The exposed face that this site offers a binder poses two problems at once. A nonpolar strand edge has open backbone groups that need hydrogen-bonding partners, while the ground around it carries both acidic and basic side chains. A binder must therefore pair with the strand, cover its greasy side chains and place each charge beside an opposite one. The target is an ImmA/IrrE family metallo-endopeptidase from a Clostridiales bacterium. Every structure and outcome described here was computed; nothing has been tested at the bench.

Target sequence: MIDNERILALCELSNDLLFGKIPEDKISYYIDSSLAAGRAAAKEYAGMDIKELYHSNNIQIEYQKEHKGSFGVMLRGQAVMGKDETKVELYSSSIESLANNSYIYGSAPISYDLALNIHLAHEFFHFLEYKSINFVSDQLDTVVIMKIFALQRRAHIKRCSEIAAHGFAKELLQLQYLPNLYDYAYLINTGKMTDTDLTDMMSRMESILG

Starting binder, 78 residues: MTYRRLTFVAEDPNIVGVEVVVDDDDDDDDDVKKRIKKYLKKAIKIARKIAKKSKKKRPGALEFPFDGSIRIRIILFR

Predicted starting complex, target first:
Amino acid sequence: MIDNERILALCELSNDLLFGKIPEDKISYYIDSSLAAGRAAAKEYAGMDIKELYHSNNIQIEYQKEHKGSFGVMLRGQAVMGKDETKVELYSSSIESLANNSYIYGSAPISYDLALNIHLAHEFFHFLEYKSINFVSDQLDTVVIMKIFALQRRAHIKRCSEIAAHGFAKELLQLQYLPNLYDYAYLINTGKMTDTDLTDMMSRMESILG
Amino acid sequence: MTYRRLTFVAEDPNIVGVEVVVDDDDDDDDDVKKRIKKYLKKAIKIARKIAKKSKKKRPGALEFPFDGSIRIRIILFR
Repeated sequence: MIDNERILALCELSNDLLFGKIPEDKISYYIDSSLAAGRAAAKEYAGMDIKELYHSNNIQIEYQKEHKGSFGVMLRGQAVMGKDETKVELYSSSIESLANNSYIYGSAPISYDLALNIHLAHEFFHFLEYKSINFVSDQLDTVVIMKIFALQRRAHIKRCSEIAAHGFAKELLQLQYLPNLYDYAYLINTGKMTDTDLTDMMSRMESILG
Repeated sequence: MTYRRLTFVAEDPNIVGVEVVVDDDDDDDDDVKKRIKKYLKKAIKIARKIAKKSKKKRPGALEFPFDGSIRIRIILFR
């Protein structure tokens, strides 16, 4: 159940504003297409170090030592894709906190370096999307959000690009789990979510997939 | 043109994720950061009020278009 990447991808899809507009028989289409796109993109870089990929693509990595949390959130990082500069800023304290709280299902926590590389791989996929002006969400079918007489308003499912980024990171780094699992692990281990909350959510998603 | 993507670690039990996307090519970096801080404060306050409602009757995600260049998305635990 929890090591099923399709269930975790559906968890991510369920975070889309338009999740309720997705026909039930199209859910597998969105998750499988998004995961496949991320995996295919990662295979171009198989065996390569993600920090080397940043260097060869002129993406600067800037490490910030401290960032004080505000308003009940703590900045993990920032990607900037500008005319003169492309960079990813990282807050080491946030990455370290994620790594220290990544244990789940009896496993040891992942290392700081692995947590860092997961974040870098995720943002690298979005860099590829931005550079090519080819977002996964824009390449997949739209859903009807409103009908106006004989006309239909349609929209793309934006979380599909996030699912693809998770799939990219998983394939590039040869991870056991789709890496959004570690965000749920963090919430559980910091007392913001219960094990039962995660299990119940995953059971609902498994039921949707049938 | 400058594209920014900020990701956050949530510290609220009802907020699973926070993302900020900025698509703006002409603003001073300090001005953008100040606007993000201002809008994020407002968005989190609203999200916390909505999160107090029944999980069955609240949305799973909220999007806040404070101005044309800054979008804030807050993902609520369902």

In the starting model, the binder's first strand, roughly positions 3 to 9, paired with target residues M74 to M81. Binder R5 formed salt bridges with target E123 and E162, and binder E19 paired with target R159. The binder's helix rested on target F71, and its last two strands reached target L17, N15, M193 and D197. Each trial below was compared with the template, meaning the best design so far.

Trial 1 made one edit, T to K at position 2, in the loop before the first strand. T2 had rested on target G82. The edit is predicted to leave binding about the same, so the template stayed as it was. K2 lay against target V80 instead. One modest contact seems to have replaced another at the edge of the interface.

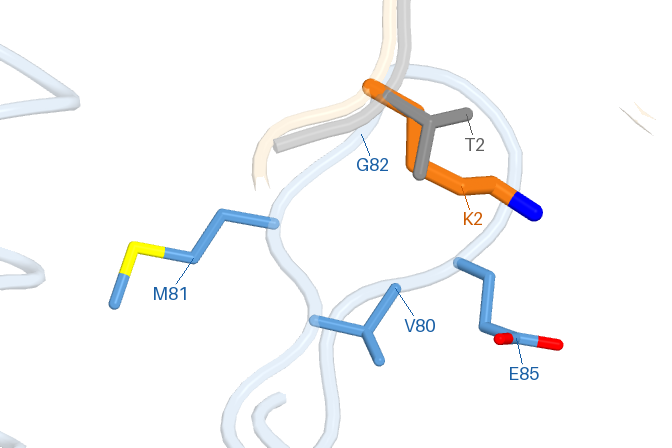
T to K at position 2, with target V80, M81, G82 and E85; the old side chain is gray, the new one orange and the target's residues blue. The close-ups each come from a single predicted structure, whose polar contacts are dashed; a bond that most other predictions lack is treated as absent in the text.

Trial 2 combined L to I at position 6, E to Q at position 19 and L to A at position 62. L6, on the first strand, had covered target L75 and Q78; E19, on the second, had paired with target R159 while sitting near the like-charged E162; L62, on the third, had only grazed target L17. Together the edits are predicted to impair binding severely, and the template was kept. The model no longer placed the binder with confidence, so no new contacts can be read. Loss of the negative charge facing R159 may have contributed, but the three effects cannot be separated.

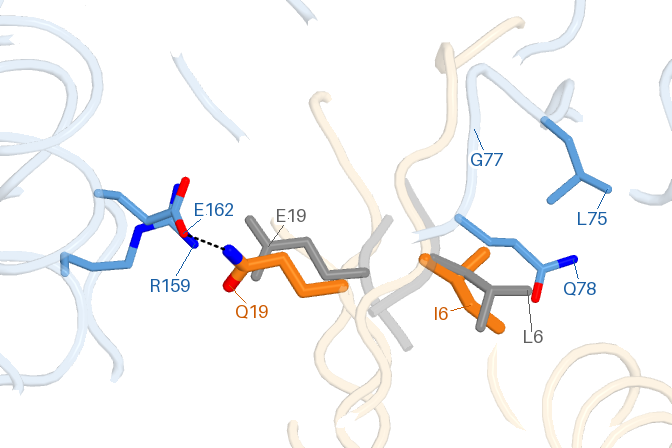
L to I at position 6 and E to Q at position 19, with target L75, G77, Q78, R159 and E162.

Trial 3 paired E to N at position 11 with V to I at position 16. E11, in the loop after the first strand, had bonded through its backbone to target G72 and lain against G72, M74 and K192. V16 had made only slight contact with target Y184 and L187. The pair is predicted to improve binding, and both edits entered the template. N11 kept the backbone bond and added a hydrogen bond to K192, while I16 settled against L187. The larger nonpolar side chain probably covers L187 better, though the share owed to each edit is unknown.

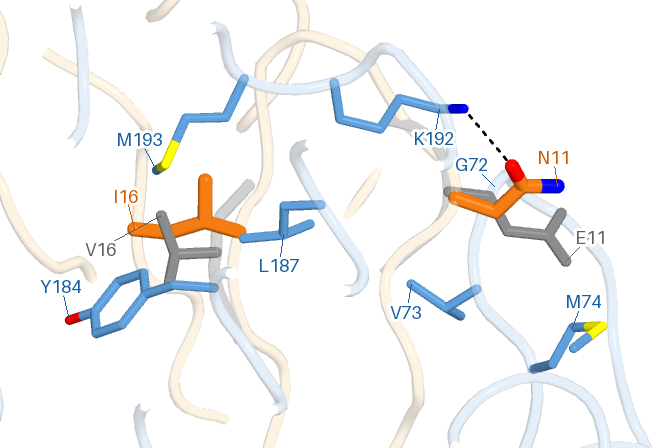
E to N at position 11 and V to I at position 16, with target G72, V73, M74, Y184, L187, K192 and M193.

Trial 4 made the edit P to K at position 59, on the third strand, where P59 had no steady contact with the target. This edit alone is predicted to improve binding, and it joined the template. K59 hydrogen-bonded to target S14 and N15 and lay along M201, although N11 lost its bond to K192. A long side chain with a polar end probably suits this spot because it can meet both the nonpolar and the polar residues.

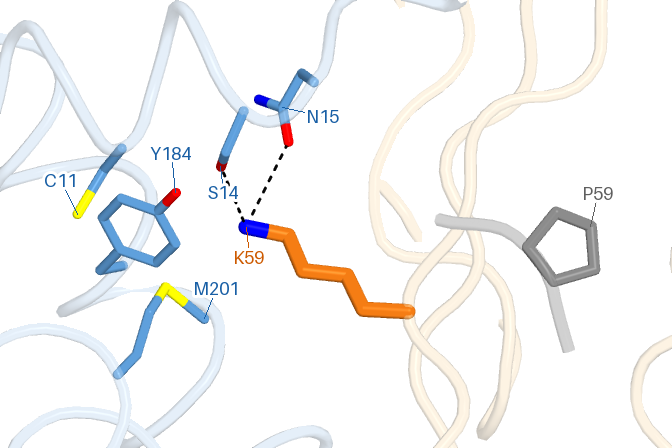
P to K at position 59, with target C11, S14, N15, Y184 and M201.

Trial 5 combined L to F at position 6, F to T at position 8 and I to G at position 44. L6 had covered target L75 and Q78, F8 had covered V73, M74 and L75, and I44, on the helix, had rested on F71 and V73. The set is predicted to impair binding by a wide margin, and the template was unchanged. Again the model gave no reliable placement from which to read contacts. Two of the edits removed nonpolar bulk that had faced nonpolar target residues, a likely but unproven cause.

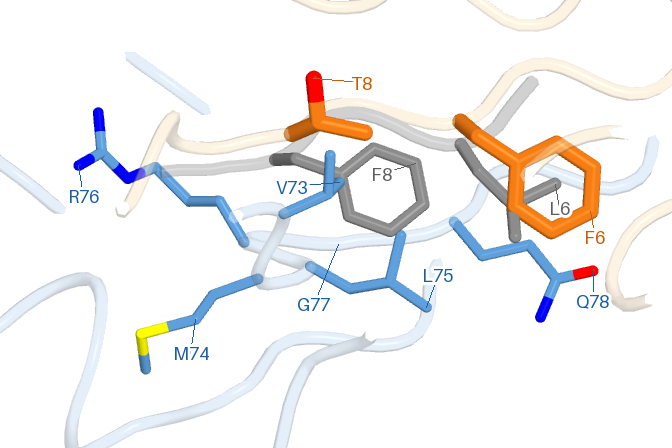
L to F at position 6 and F to T at position 8, with target V73, M74, L75, R76, G77 and Q78.

Trial 6 combined M to F at position 1, E to D at position 19 and K to E at position 59. M1 had lightly touched target M81, G82, K83 and Y130; E19 had paired with R159; K59 had bonded to S14 and N15 and lain along M201. The combination is predicted to impair binding, and the template was retained. F1 gained contact with Y130 and I133, and D19 kept the salt bridge with R159, but E59 retained only M201. The lost hydrogen bonds at position 59 are the plainest candidate, though no edit was tested alone here.

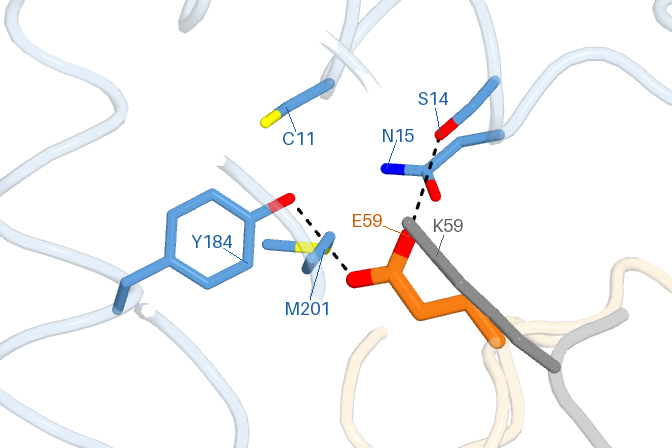
K to E at position 59, with target C11, S14, N15, Y184 and M201.

Trial 7 made the edit V to K at position 9, near the end of the first strand. V9 had bonded through its backbone to target M74, with its side chain against R76, L98 and Y186. This single edit is predicted to impair binding severely, so the template stood. K9 kept the backbone bond but touched only R76 with its side chain. A positive charge beside R76, in place of a nonpolar group against L98 and Y186, is a likely reason.

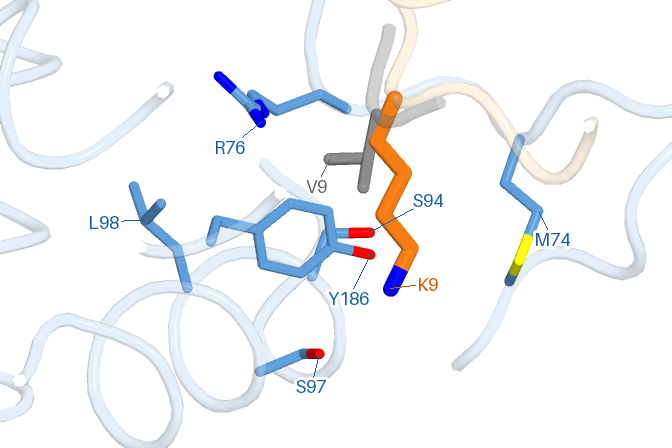
V to K at position 9, with target M74, R76, S94, S97, L98 and Y186.

Trial 8 made the edit A to S at position 10, where the first strand ends. A10 had formed a backbone hydrogen bond to target Y186. The edit is predicted to improve binding, and S10 was carried into the template. Yet S10 lost that bond and sat only loosely near G72, V73, Y186 and K192, while neighboring V9 gained contact with M74. These contacts do not clearly explain the gain.

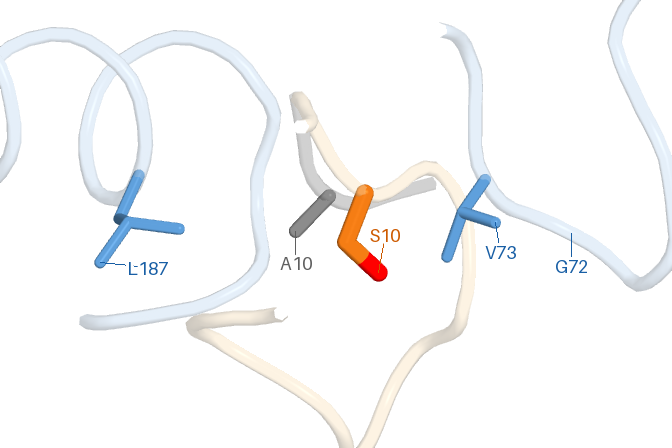
A to S at position 10, with target G72, V73 and L187.

Trial 9 combined Y to F at position 3 with I to V at position 75. Y3 had paired through its backbone with target M81 and covered M81 and Y130; I75, on the last strand, had rested on N15. The pair is predicted to make little difference to binding, and the template did not change. F3 and V75 kept the same contacts. The hydroxyl of Y3 therefore appears dispensable, since the aromatic ring remained.

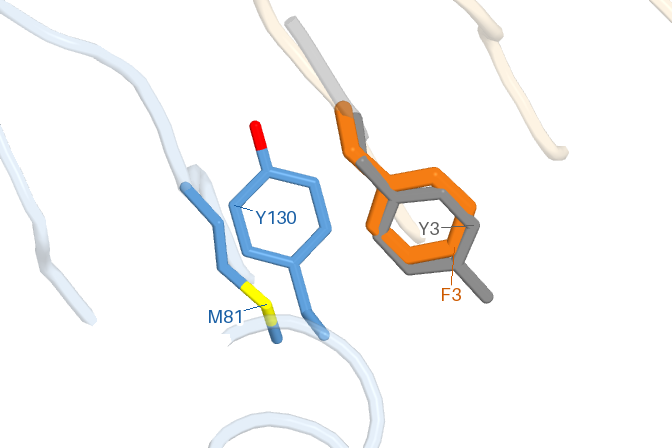
Y to F at position 3, with target M81 and Y130.

Trial 10 combined Y to F at position 3, R to K at position 4 and L to W at position 6. Y3 had covered target M81 and Y130, R4 had hydrogen-bonded to Q78 and lain on V80, and L6 had covered L75 and Q78. Together they are predicted to impair binding severely, and the template was left alone. F3 and W6 kept the old contacts, K4 lost its bond to Q78, and R5 lost contact with H126. Since Y to F had been nearly neutral in trial 9, suspicion falls on the other two edits, perhaps on the bulk of W6, but they were not separated.

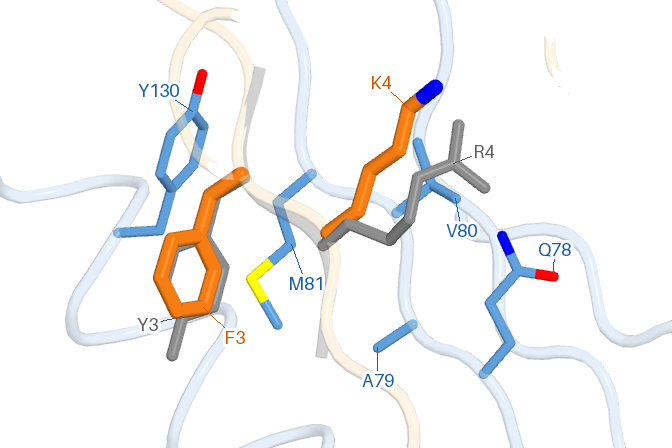
Y to F at position 3 and R to K at position 4, with target Q78, A79, V80, M81 and Y130.

Trial 11 made the edit F to Y at position 8, where F8 had covered target V73, M74 and L75. Predicted binding was about the same, and F8 stayed in the template. Y8 covered the same residues. The added hydroxyl seems to have found no useful partner, and to have done no harm.

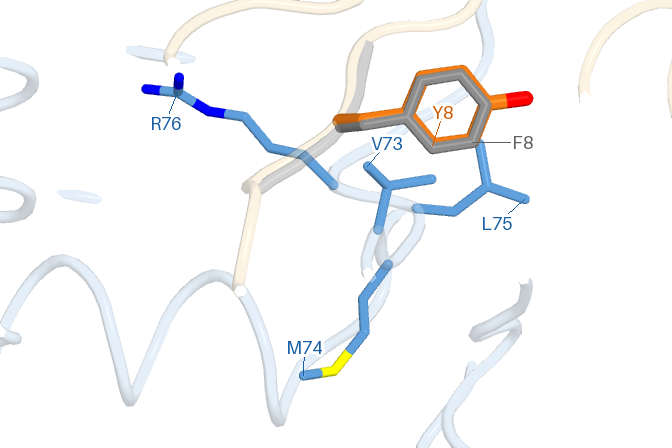
F to Y at position 8, with target V73, M74, L75 and R76.

Trial 12 combined T to K at position 2, F to L at position 8 and R to H at position 73. T2 had lightly touched target M81 and G82, F8 had covered V73, M74 and L75, and R73, on the last strand, had sat near the like-charged R159. The set is predicted to improve binding, and all three edits entered the template. K2 lay on V80, L8 covered the same residues as F8, and H73 hydrogen-bonded to R159 and to the backbone of N15. Relief of the charge clash with R159 is a plausible reason, but the gain belongs to the set.

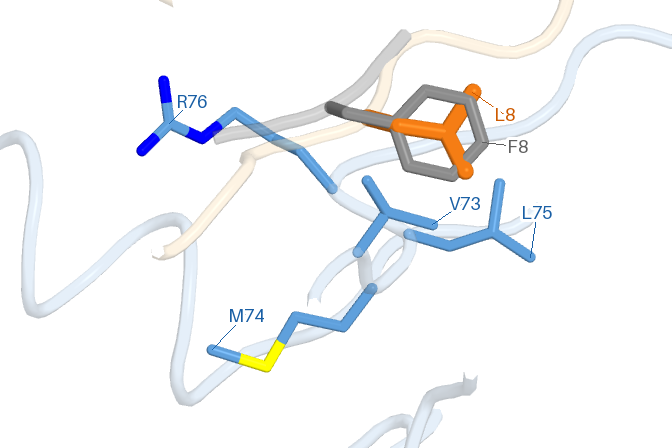
F to L at position 8, with target V73, M74, L75 and R76.

Trial 13 combined Y to W at position 3, T to I at position 7 and L to V at position 8. Y3 had covered target M81, Y130 and F135, T7 had bonded through its backbone to R76 and G77, and L8 had covered V73, M74 and L75. The trio is predicted to bind about as well as the template, which was kept. W3 added contact with H126 and I7 with R76, whereas V8 kept only V73. Gains from larger side chains may have offset the loss from the smaller one.

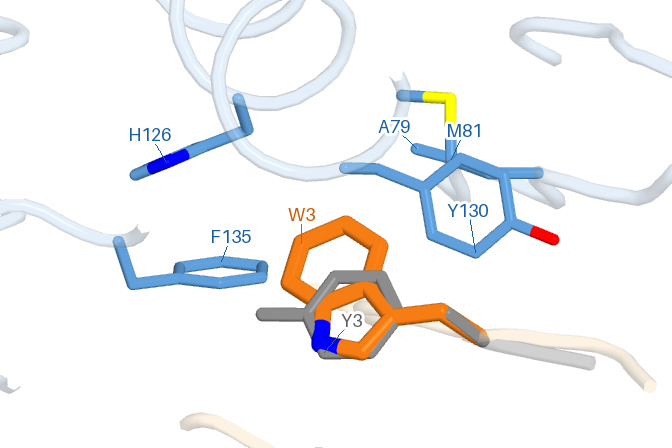
Y to W at position 3, with target A79, M81, H126, Y130 and F135.

Trial 14 combined I to V at position 16, K to L at position 57 and K to N at position 59. I16 had rested on target L187 and K192; K57 had formed a salt bridge with D197; K59 had bonded to S14, N15, Y184 and the backbone of C11, and lain along M201. The group is predicted to impair binding, and the template was unaltered. V16 kept its contacts, L57 had none that lasted, and N59 held only S14. Losing the positive charge opposite D197 probably hurt, as may the shorter side chain at position 59.

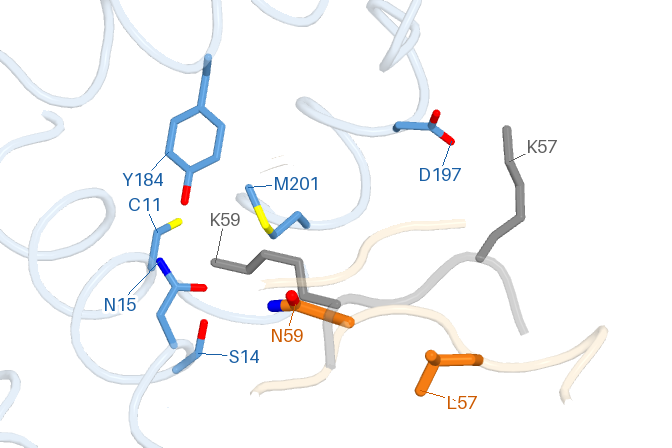
K to N at position 59 and K to L at position 57, with target C11, S14, N15, Y184, D197 and M201.

Trial 15 made the edit R to Q at position 4, where R4 had hydrogen-bonded to target Q78 and lain on Q78 and V80. The edit is predicted to have almost no effect on binding, so R4 remained. Q4 kept the bond to Q78 and the contact with V80, which suggests that polarity matters more here than a full charge.

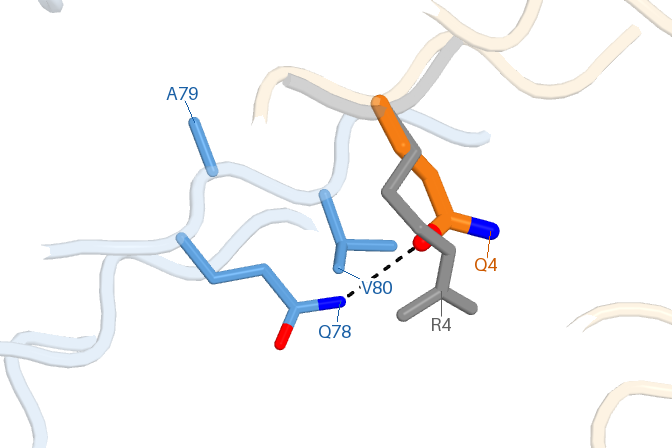
R to Q at position 4, with target Q78, A79 and V80.

The overall best was the template set in trial 12, which is predicted to bind far better than the starting design. It carries K2, L8, S10, N11, I16, K59 and H73.

Final binder: MKYRRLTLVSNDPNIIGVEVVVDDDDDDDDDVKKRIKKYLKKAIKIARKIAKKSKKKRKGALEFPFDGSIRIHIILFR

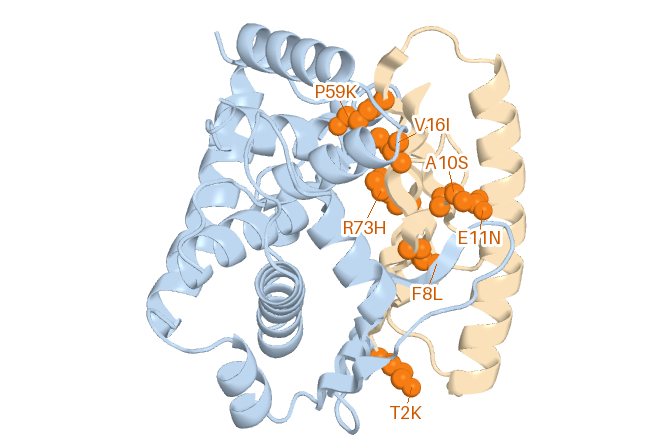
The whole final complex, with the target pale blue, the binder pale orange and the side chains that differ from the start as orange spheres.

The predictions favor a binder whose first strand pairs with target M74 to M81 and presents a different side chain at each position. Position 3 suits an aromatic residue: Y, F and W all kept contact with M81 and Y130. Position 4 suits a polar one that can hydrogen-bond to Q78, as R and Q both do. L is the safest choice at position 6, since every trial that replaced it fared far worse, though always alongside other edits. Position 8 tolerates F, Y or L against V73, M74 and L75, and perhaps V; the small polar T appeared only in a failed combination. Position 9 should stay nonpolar, because K alone was predicted to be very harmful.

Around the strand, charge and reach matter. An acid at position 19 can face R159, and K at position 57 can face D197. K at position 59 has the clearest support, having helped when tested alone, whereas E and N there came with losses in mixed trials. H at position 73 looks better suited than R beside R159, and I at position 16 offers nonpolar cover for L187, but both arrived with other edits. The designs to avoid put positive charge near R76 or R159, or strip nonpolar bulk from the side chains facing V73 to L75.